Interviewer: A tyrosine on a target helix lies among several hydrophobic side chains of a 73-residue minibinder. The target is a Micrococcales protein containing the N-terminal domain of the transcription regulator PadR.

Its sequence is: MTQSEMREPTMLVLTSLAGGRKHGYALMADAAELSGGRVQLKVGTLYAALDRLVEQGLIVVAGDEVGDGRNRRYFEVTAEGIDELRATASRLEANAAAARARISEWRPRGIAGQVQFGGVS

The starting binder, our first baseline, is: DEEEELLKMFSKKDREKLLELAKKEKKYYKKNGKFSKEKEYSKEDQKLFRRLYILILIMGVDDVIKILEKLLN

How do they meet?

Designer: Binder Leu6, Phe10, Ile54, Leu55 and Ile58 gather around that tyrosine, Tyr47, while Phe35, Tyr53 and Leu57 meet target Arg73. All structures and binding effects here are computed estimates, with no experiment behind them.

Interviewer: How do Phe10Ile and Tyr29Ser together affect binding?

Designer: Positively, by prediction, so this mutant becomes the baseline. Binder loop residue 10 lets go of target Tyr47, and residue 29, in the second helix, trades target Asn71 for Val66. The binder shifts, bringing its Leu6 to target Val43 and its Phe35 to target Asp64, though its Arg51 loses a salt bridge to target Asp51. Smaller side chains may allow better seating, but neither swap can be credited alone.

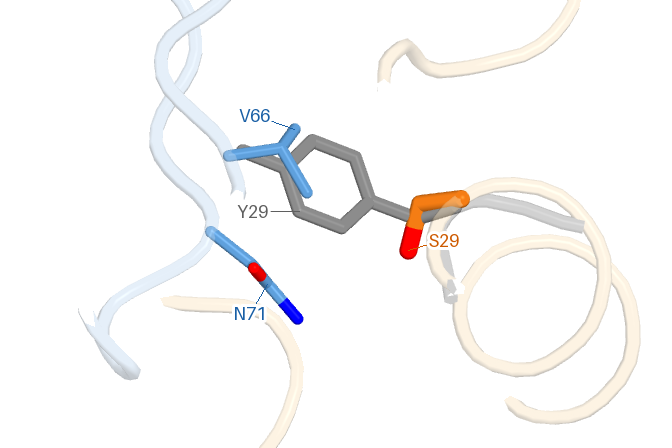
Tyr29Ser with the old binder laid onto the new pose, the old side chain gray, the new one orange, and target Val66 and Asn71 blue. Throughout, dashed lines are the polar contacts of just the one model drawn; the text follows the consensus of the predictions, so the two can differ.

Interviewer: What do Ile58His and Val61Gln do to affinity?

Designer: They sharply reduce predicted affinity, leaving no reliable pose. In the baseline, third-helix Ile58 rests against target Leu46 and Tyr47, and fourth-helix Val61 against target Asn71. Both swaps replace hydrophobic groups with polar ones, and this mutant cannot separate their effects.

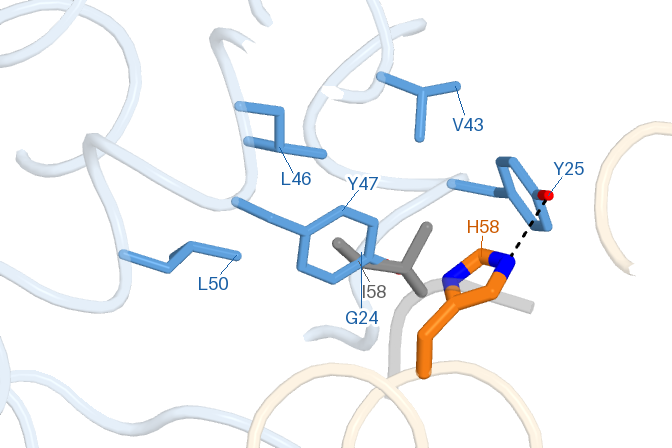
Ile58His with target Val43, Leu46, Tyr47 and Leu50.

Interviewer: Would the Tyr53Ser mutant outcompete the baseline?

Designer: Yes, it is predicted to, and the swap is kept. The third-helix tyrosine touches target Val61, Arg73, Tyr74 and Phe75 and hydrogen-bonds to the target backbone. Serine just touches and hydrogen-bonds to Arg73. Those contacts don't explain the gain, though the ring may be too bulky here.

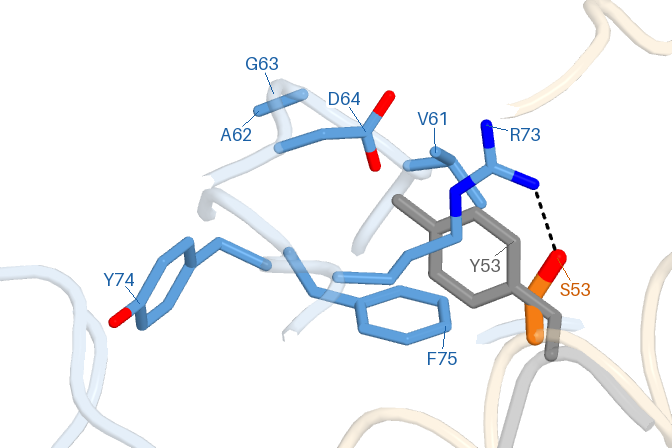
Tyr53Ser with target Val61, Arg73, Tyr74 and Phe75.

Interviewer: What's the effect of Gly33Leu on binding?

Designer: Negative, in the prediction. This loop glycine grazes target Val66, whereas leucine finds no steady partner. Binder Ser29 also loses target Val66, and binder Phe35 loses target Asp64. Glycine's flexibility may help shape the loop.

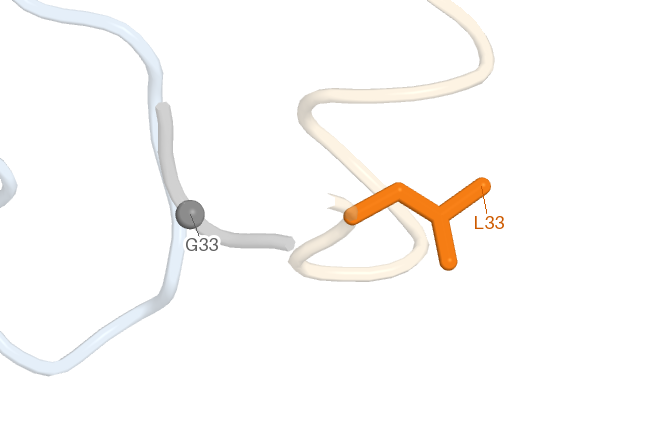
Gly33Leu with the old binder laid onto the new pose and no target residue near enough to draw.

Interviewer: What happens to affinity with Phe35Tyr and Ile58Trp?

Designer: It is predicted to fall steeply, and the binder can't be placed with confidence. Baseline Phe35, in a loop, spans target Asp64, Val66 and Asn71 through Arg73, while Ile58 nestles against target Leu46, Tyr47 and Leu50. Either enlargement could crowd its site.

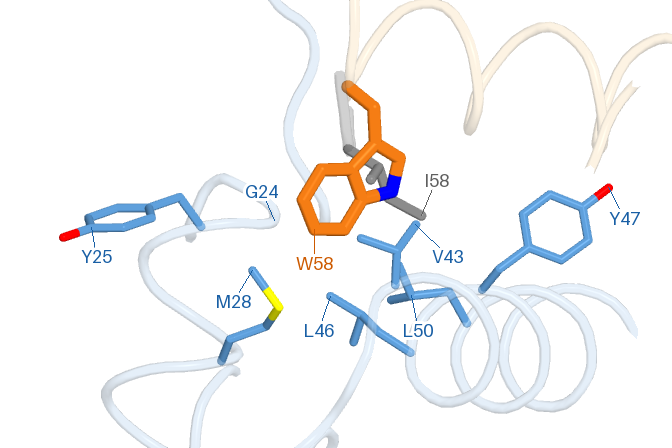
Ile58Trp with target Val43, Leu46, Tyr47 and Leu50.

Interviewer: Would Gly60Ser win against the baseline?

Designer: Probably not; the models look evenly matched. The loop glycine only brushes target Asn71, and serine brushes Asn71 and Arg72. This edge of the interface seems to have room for a small polar group.

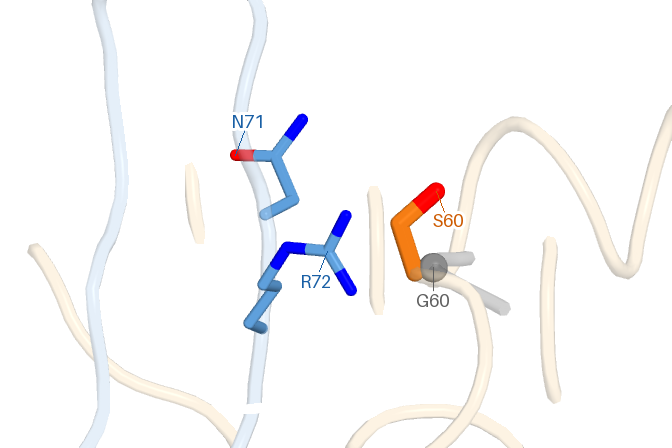
Gly60Ser with target Asn71 and Arg72.

Interviewer: What's the effect of Ile58His alone?

Designer: Negative, and strongly so in the prediction, with no dependable pose. Isoleucine fits against target Leu46, Tyr47 and Leu50, a hydrophobic patch that probably suits a flat, polar ring poorly. The damage doesn't require Val61Gln.

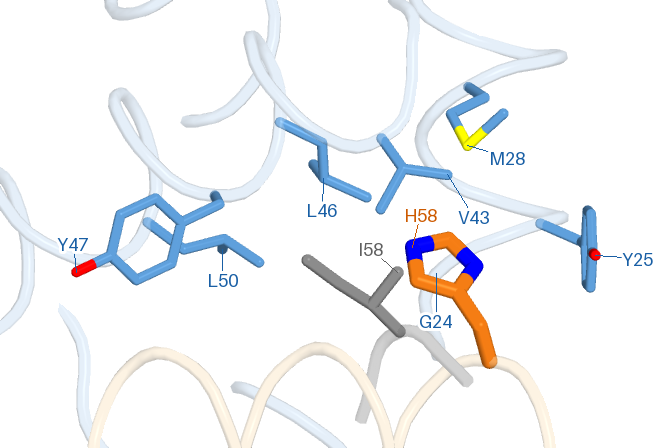
Ile58His with target Met28, Leu46, Tyr47 and Leu50.

Interviewer: What do Glu2Pro and Phe49Val do to affinity?

Designer: They leave predicted affinity about the same. In the first helix, proline keeps glutamate's contact with target Val43, but loses the hydrogen bond to its backbone and the contact with Lys42. In the third, valine gives up phenylalanine's hold on target Val61 and Arg73. These contacts appear dispensable.

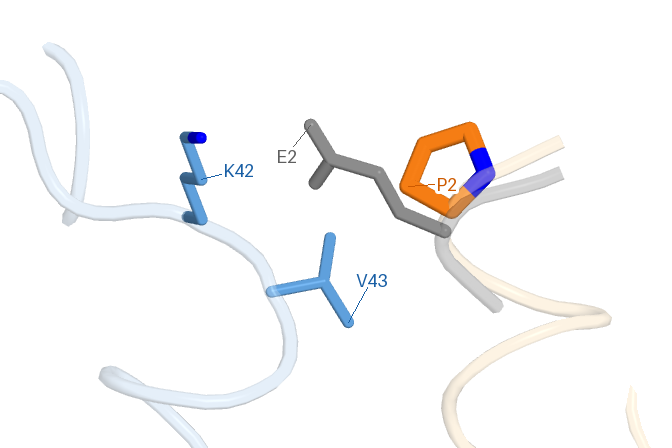
Glu2Pro with target Lys42 and Val43.

Interviewer: Would a mutant with Phe35His and Ile56Asn outcompete the baseline?

Designer: A tie is expected. Histidine loses target Asp64 but still lies along Val66 and Asn71 through Arg73. Third-helix Asn56 keeps isoleucine's contacts with target Arg72 and Arg73, adding hydrogen bonds to the backbone of Asn71 and Arg73. Gains and losses may cancel.

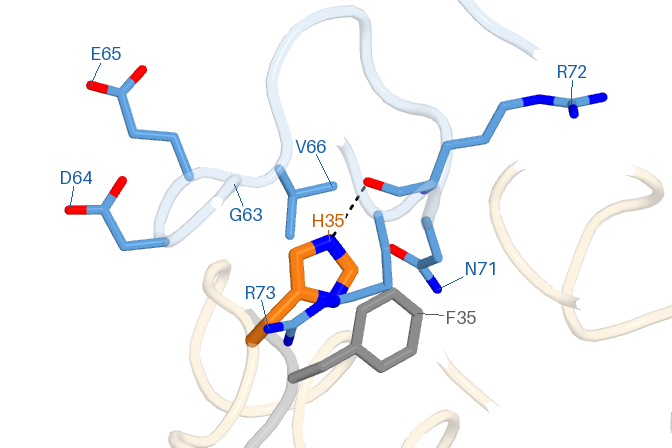
Phe35His with target Asp64, Val66, Asn71, Arg72 and Arg73.

Interviewer: How does Ile54Trp affect binding?

Designer: Very negatively, as modelled, and no trustworthy pose emerges. From the third helix, Ile54 sits among target Tyr47, Leu50, Asp51 and Phe75. Tryptophan is hydrophobic too, but its double ring probably overfills that space.

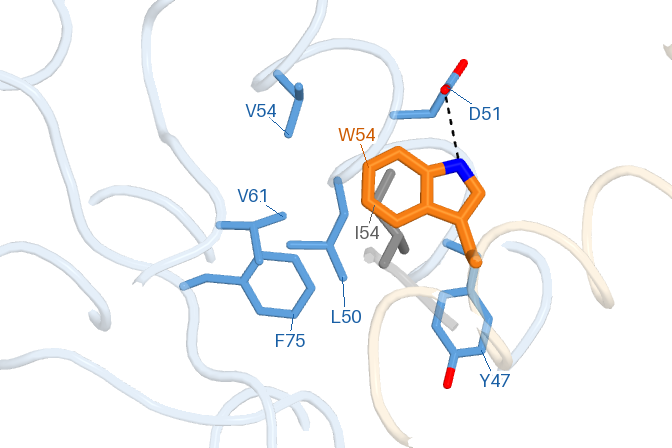
Ile54Trp with target Tyr47, Leu50, Asp51 and Phe75.

Interviewer: What does Ile58Tyr do to affinity?

Designer: It greatly reduces computed affinity, and the binder's placement becomes uncertain. Like histidine, tyrosine brings a rigid ring where branched isoleucine meets target Leu46, Tyr47 and Leu50, which suggests that shape matters.

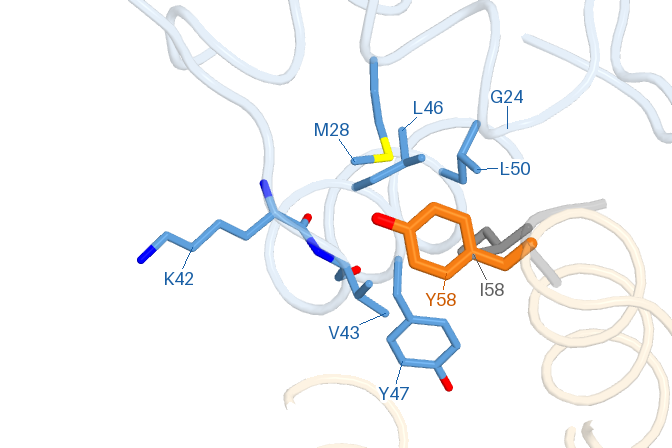
Ile58Tyr with target Leu46, Tyr47 and Leu50.

Interviewer: Would Gly33Met beat the baseline?

Designer: No, it is predicted to lose. Methionine drops glycine's faint contact with target Val66, and binder Ser29 and Phe35 lose that partner too. As with leucine, a new salt bridge from binder Glu25 to target Arg73 doesn't compensate, again suggesting that the loop prefers glycine.

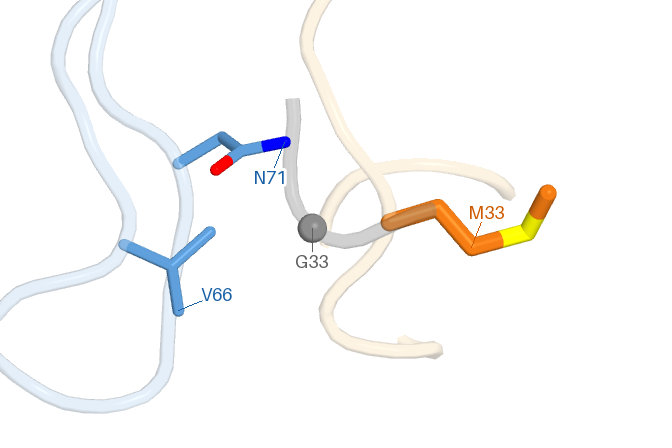
Gly33Met with target Val66 and Asn71.

Interviewer: What's the effect of Ile58Trp by itself?

Designer: Strongly negative, by prediction, with no convincing pose even without Phe35Tyr. The space isoleucine fills beside target Leu46, Tyr47 and Leu50 seems too tight for an aromatic ring, even a largely hydrophobic one.

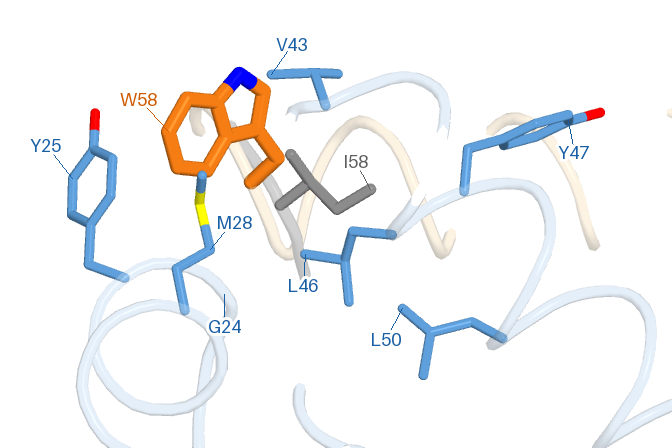
Ile58Trp with target Met28, Leu46, Tyr47 and Leu50.

Interviewer: What do Glu2Lys and Ile56Leu do to affinity?

Designer: They leave it about level in the models. Lysine loses glutamate's contacts with target Lys42 and Val43. Leucine gives up target Arg72 but stays against Arg73, with a hydrogen bond between their backbones. Both binder positions again look tolerant.

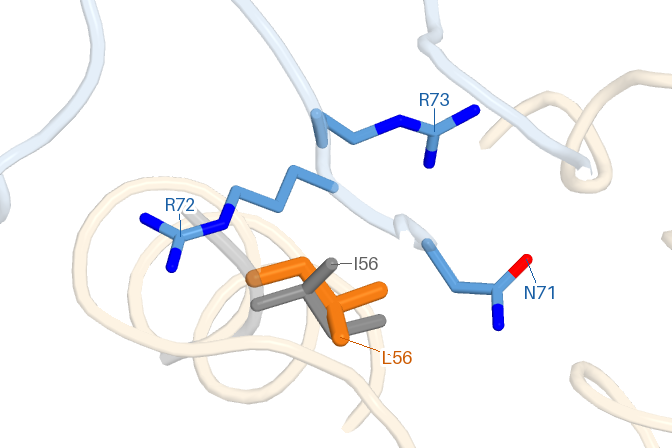
Ile56Leu with target Asn71, Arg72 and Arg73.

Interviewer: Would Phe49Tyr outcompete the baseline?

Designer: Probably not; they are predicted to be about even. Phenylalanine leans on target Val61 and Arg73, whereas tyrosine hydrogen-bonds to Arg73, apparently a fair exchange of packing for a polar contact.

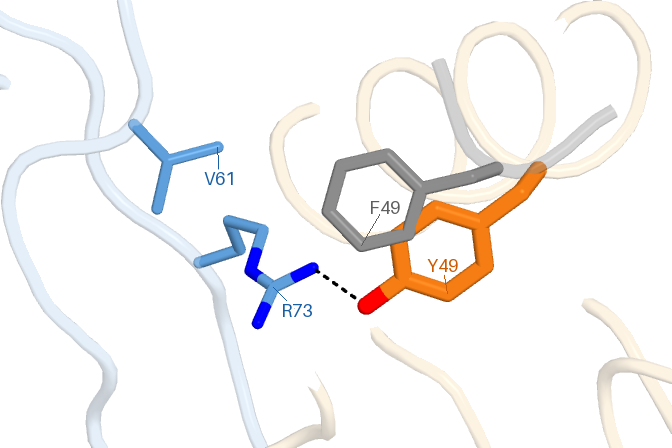
Phe49Tyr with target Val61 and Arg73.

Interviewer: What's the effect of Phe35Glu?

Designer: Negative, as computed. The ring's broad contact with target Asp64, Val66 and Asn71 through Arg73 gives way to a negative charge near target Glu65, and the binder shifts. Charge repulsion and lost packing may both contribute.

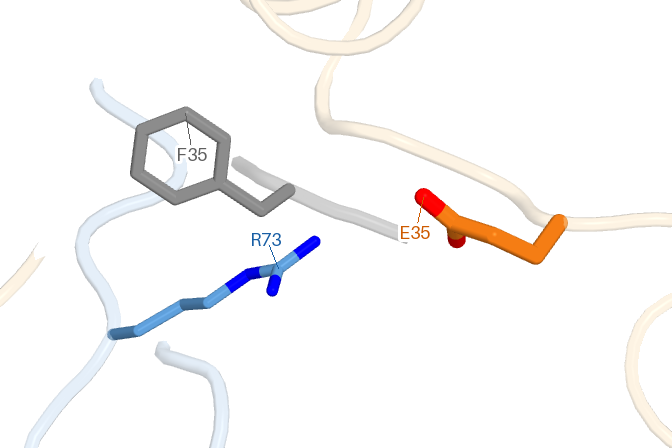
Phe35Glu and target Arg73, with the old binder laid onto the new pose.

Interviewer: What does Ser53Pro do to affinity?

Designer: It reduces predicted affinity. Proline touches target Val61, Arg73 and Phe75 but lacks serine's hydrogen bond to Arg73. With no backbone amide hydrogen, it may also distort the third helix. As with tyrosine here, wider contact doesn't mean a better fit.

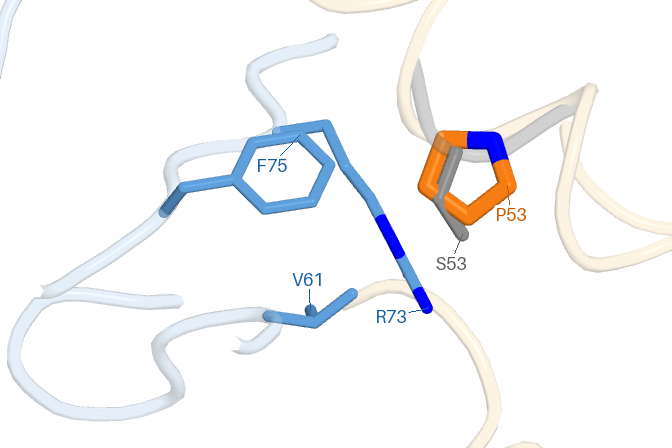
Ser53Pro with target Val61, Arg73 and Phe75.

Interviewer: Would Arg50Val outcompete the baseline?

Designer: Yes, it is expected to, and it becomes the new baseline. This third-helix position keeps its contact with target Val54 and loses a salt bridge to target Glu55. Binder Arg51 gains a hydrogen bond to target Tyr47, while binder Phe35 leaves target Asp64. A compact hydrophobic group may suit Val54 better than a long, charged one.

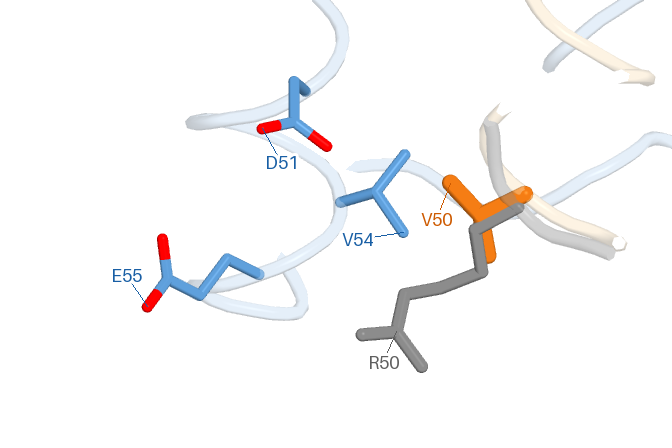
Arg50Val with target Asp51, Val54 and Glu55.

Interviewer: What's the effect of Leu6Phe on binding?

Designer: Neutral, by prediction, so leucine stays. Both side chains reach from the first helix to target Val43 and Tyr47. The ring also touches target Gly44, with no evident benefit.

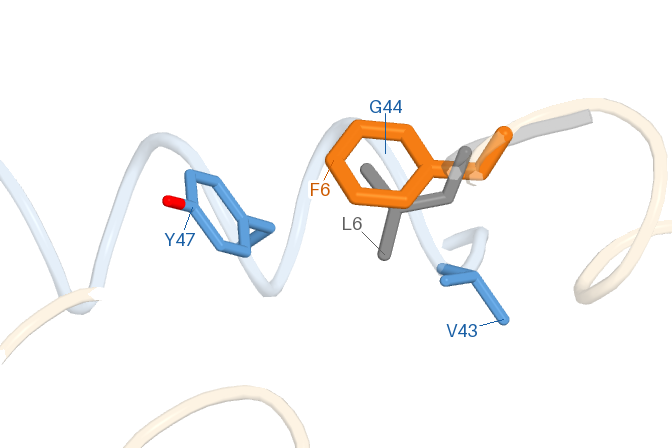
Leu6Phe with target Val43, Gly44 and Tyr47.

Interviewer: Which design ranks best overall?

Designer: The one carrying Phe10Ile, Tyr29Ser, Tyr53Ser and Arg50Val. It is predicted to bind far better than the start, with a confidently modelled interface.

Its sequence is: DEEEELLKMISKKDREKLLELAKKEKKYSKKNGKFSKEKEYSKEDQKLFVRLSILILIMGVDDVIKILEKLLN

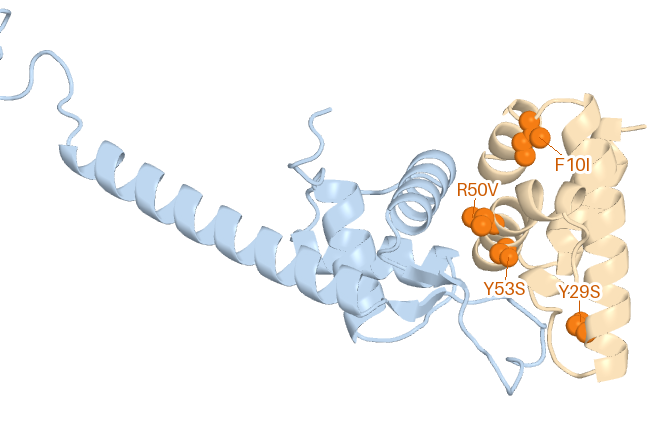
The whole final complex, with the target pale blue, the binder pale orange and side chains that differ from the start as orange spheres.

Interviewer: What does this target want from a binder?

Designer: The predictions favor a helix that sets branched aliphatic side chains against the hydrophobic patch around target Tyr47. Binder Ile54 and Ile58 appear to carry that interface, with Leu55 also on Tyr47 and Leu57 along target Arg73 through Phe75. They also favor a ring at binder position 35 against target Asn71 through Arg73, glycine at 33, compact valine at 50, small serine at 53, and Ile10 paired with Ser29.

Binder positions 2, 6, 49, 56 and 60 look tolerant of the swaps tried, some only in pairs. The predictions argue against leucine or methionine at 33, glutamate at 35, tyrosine or proline at 53 and, most strongly, tryptophan at 54 or an aromatic ring at 58.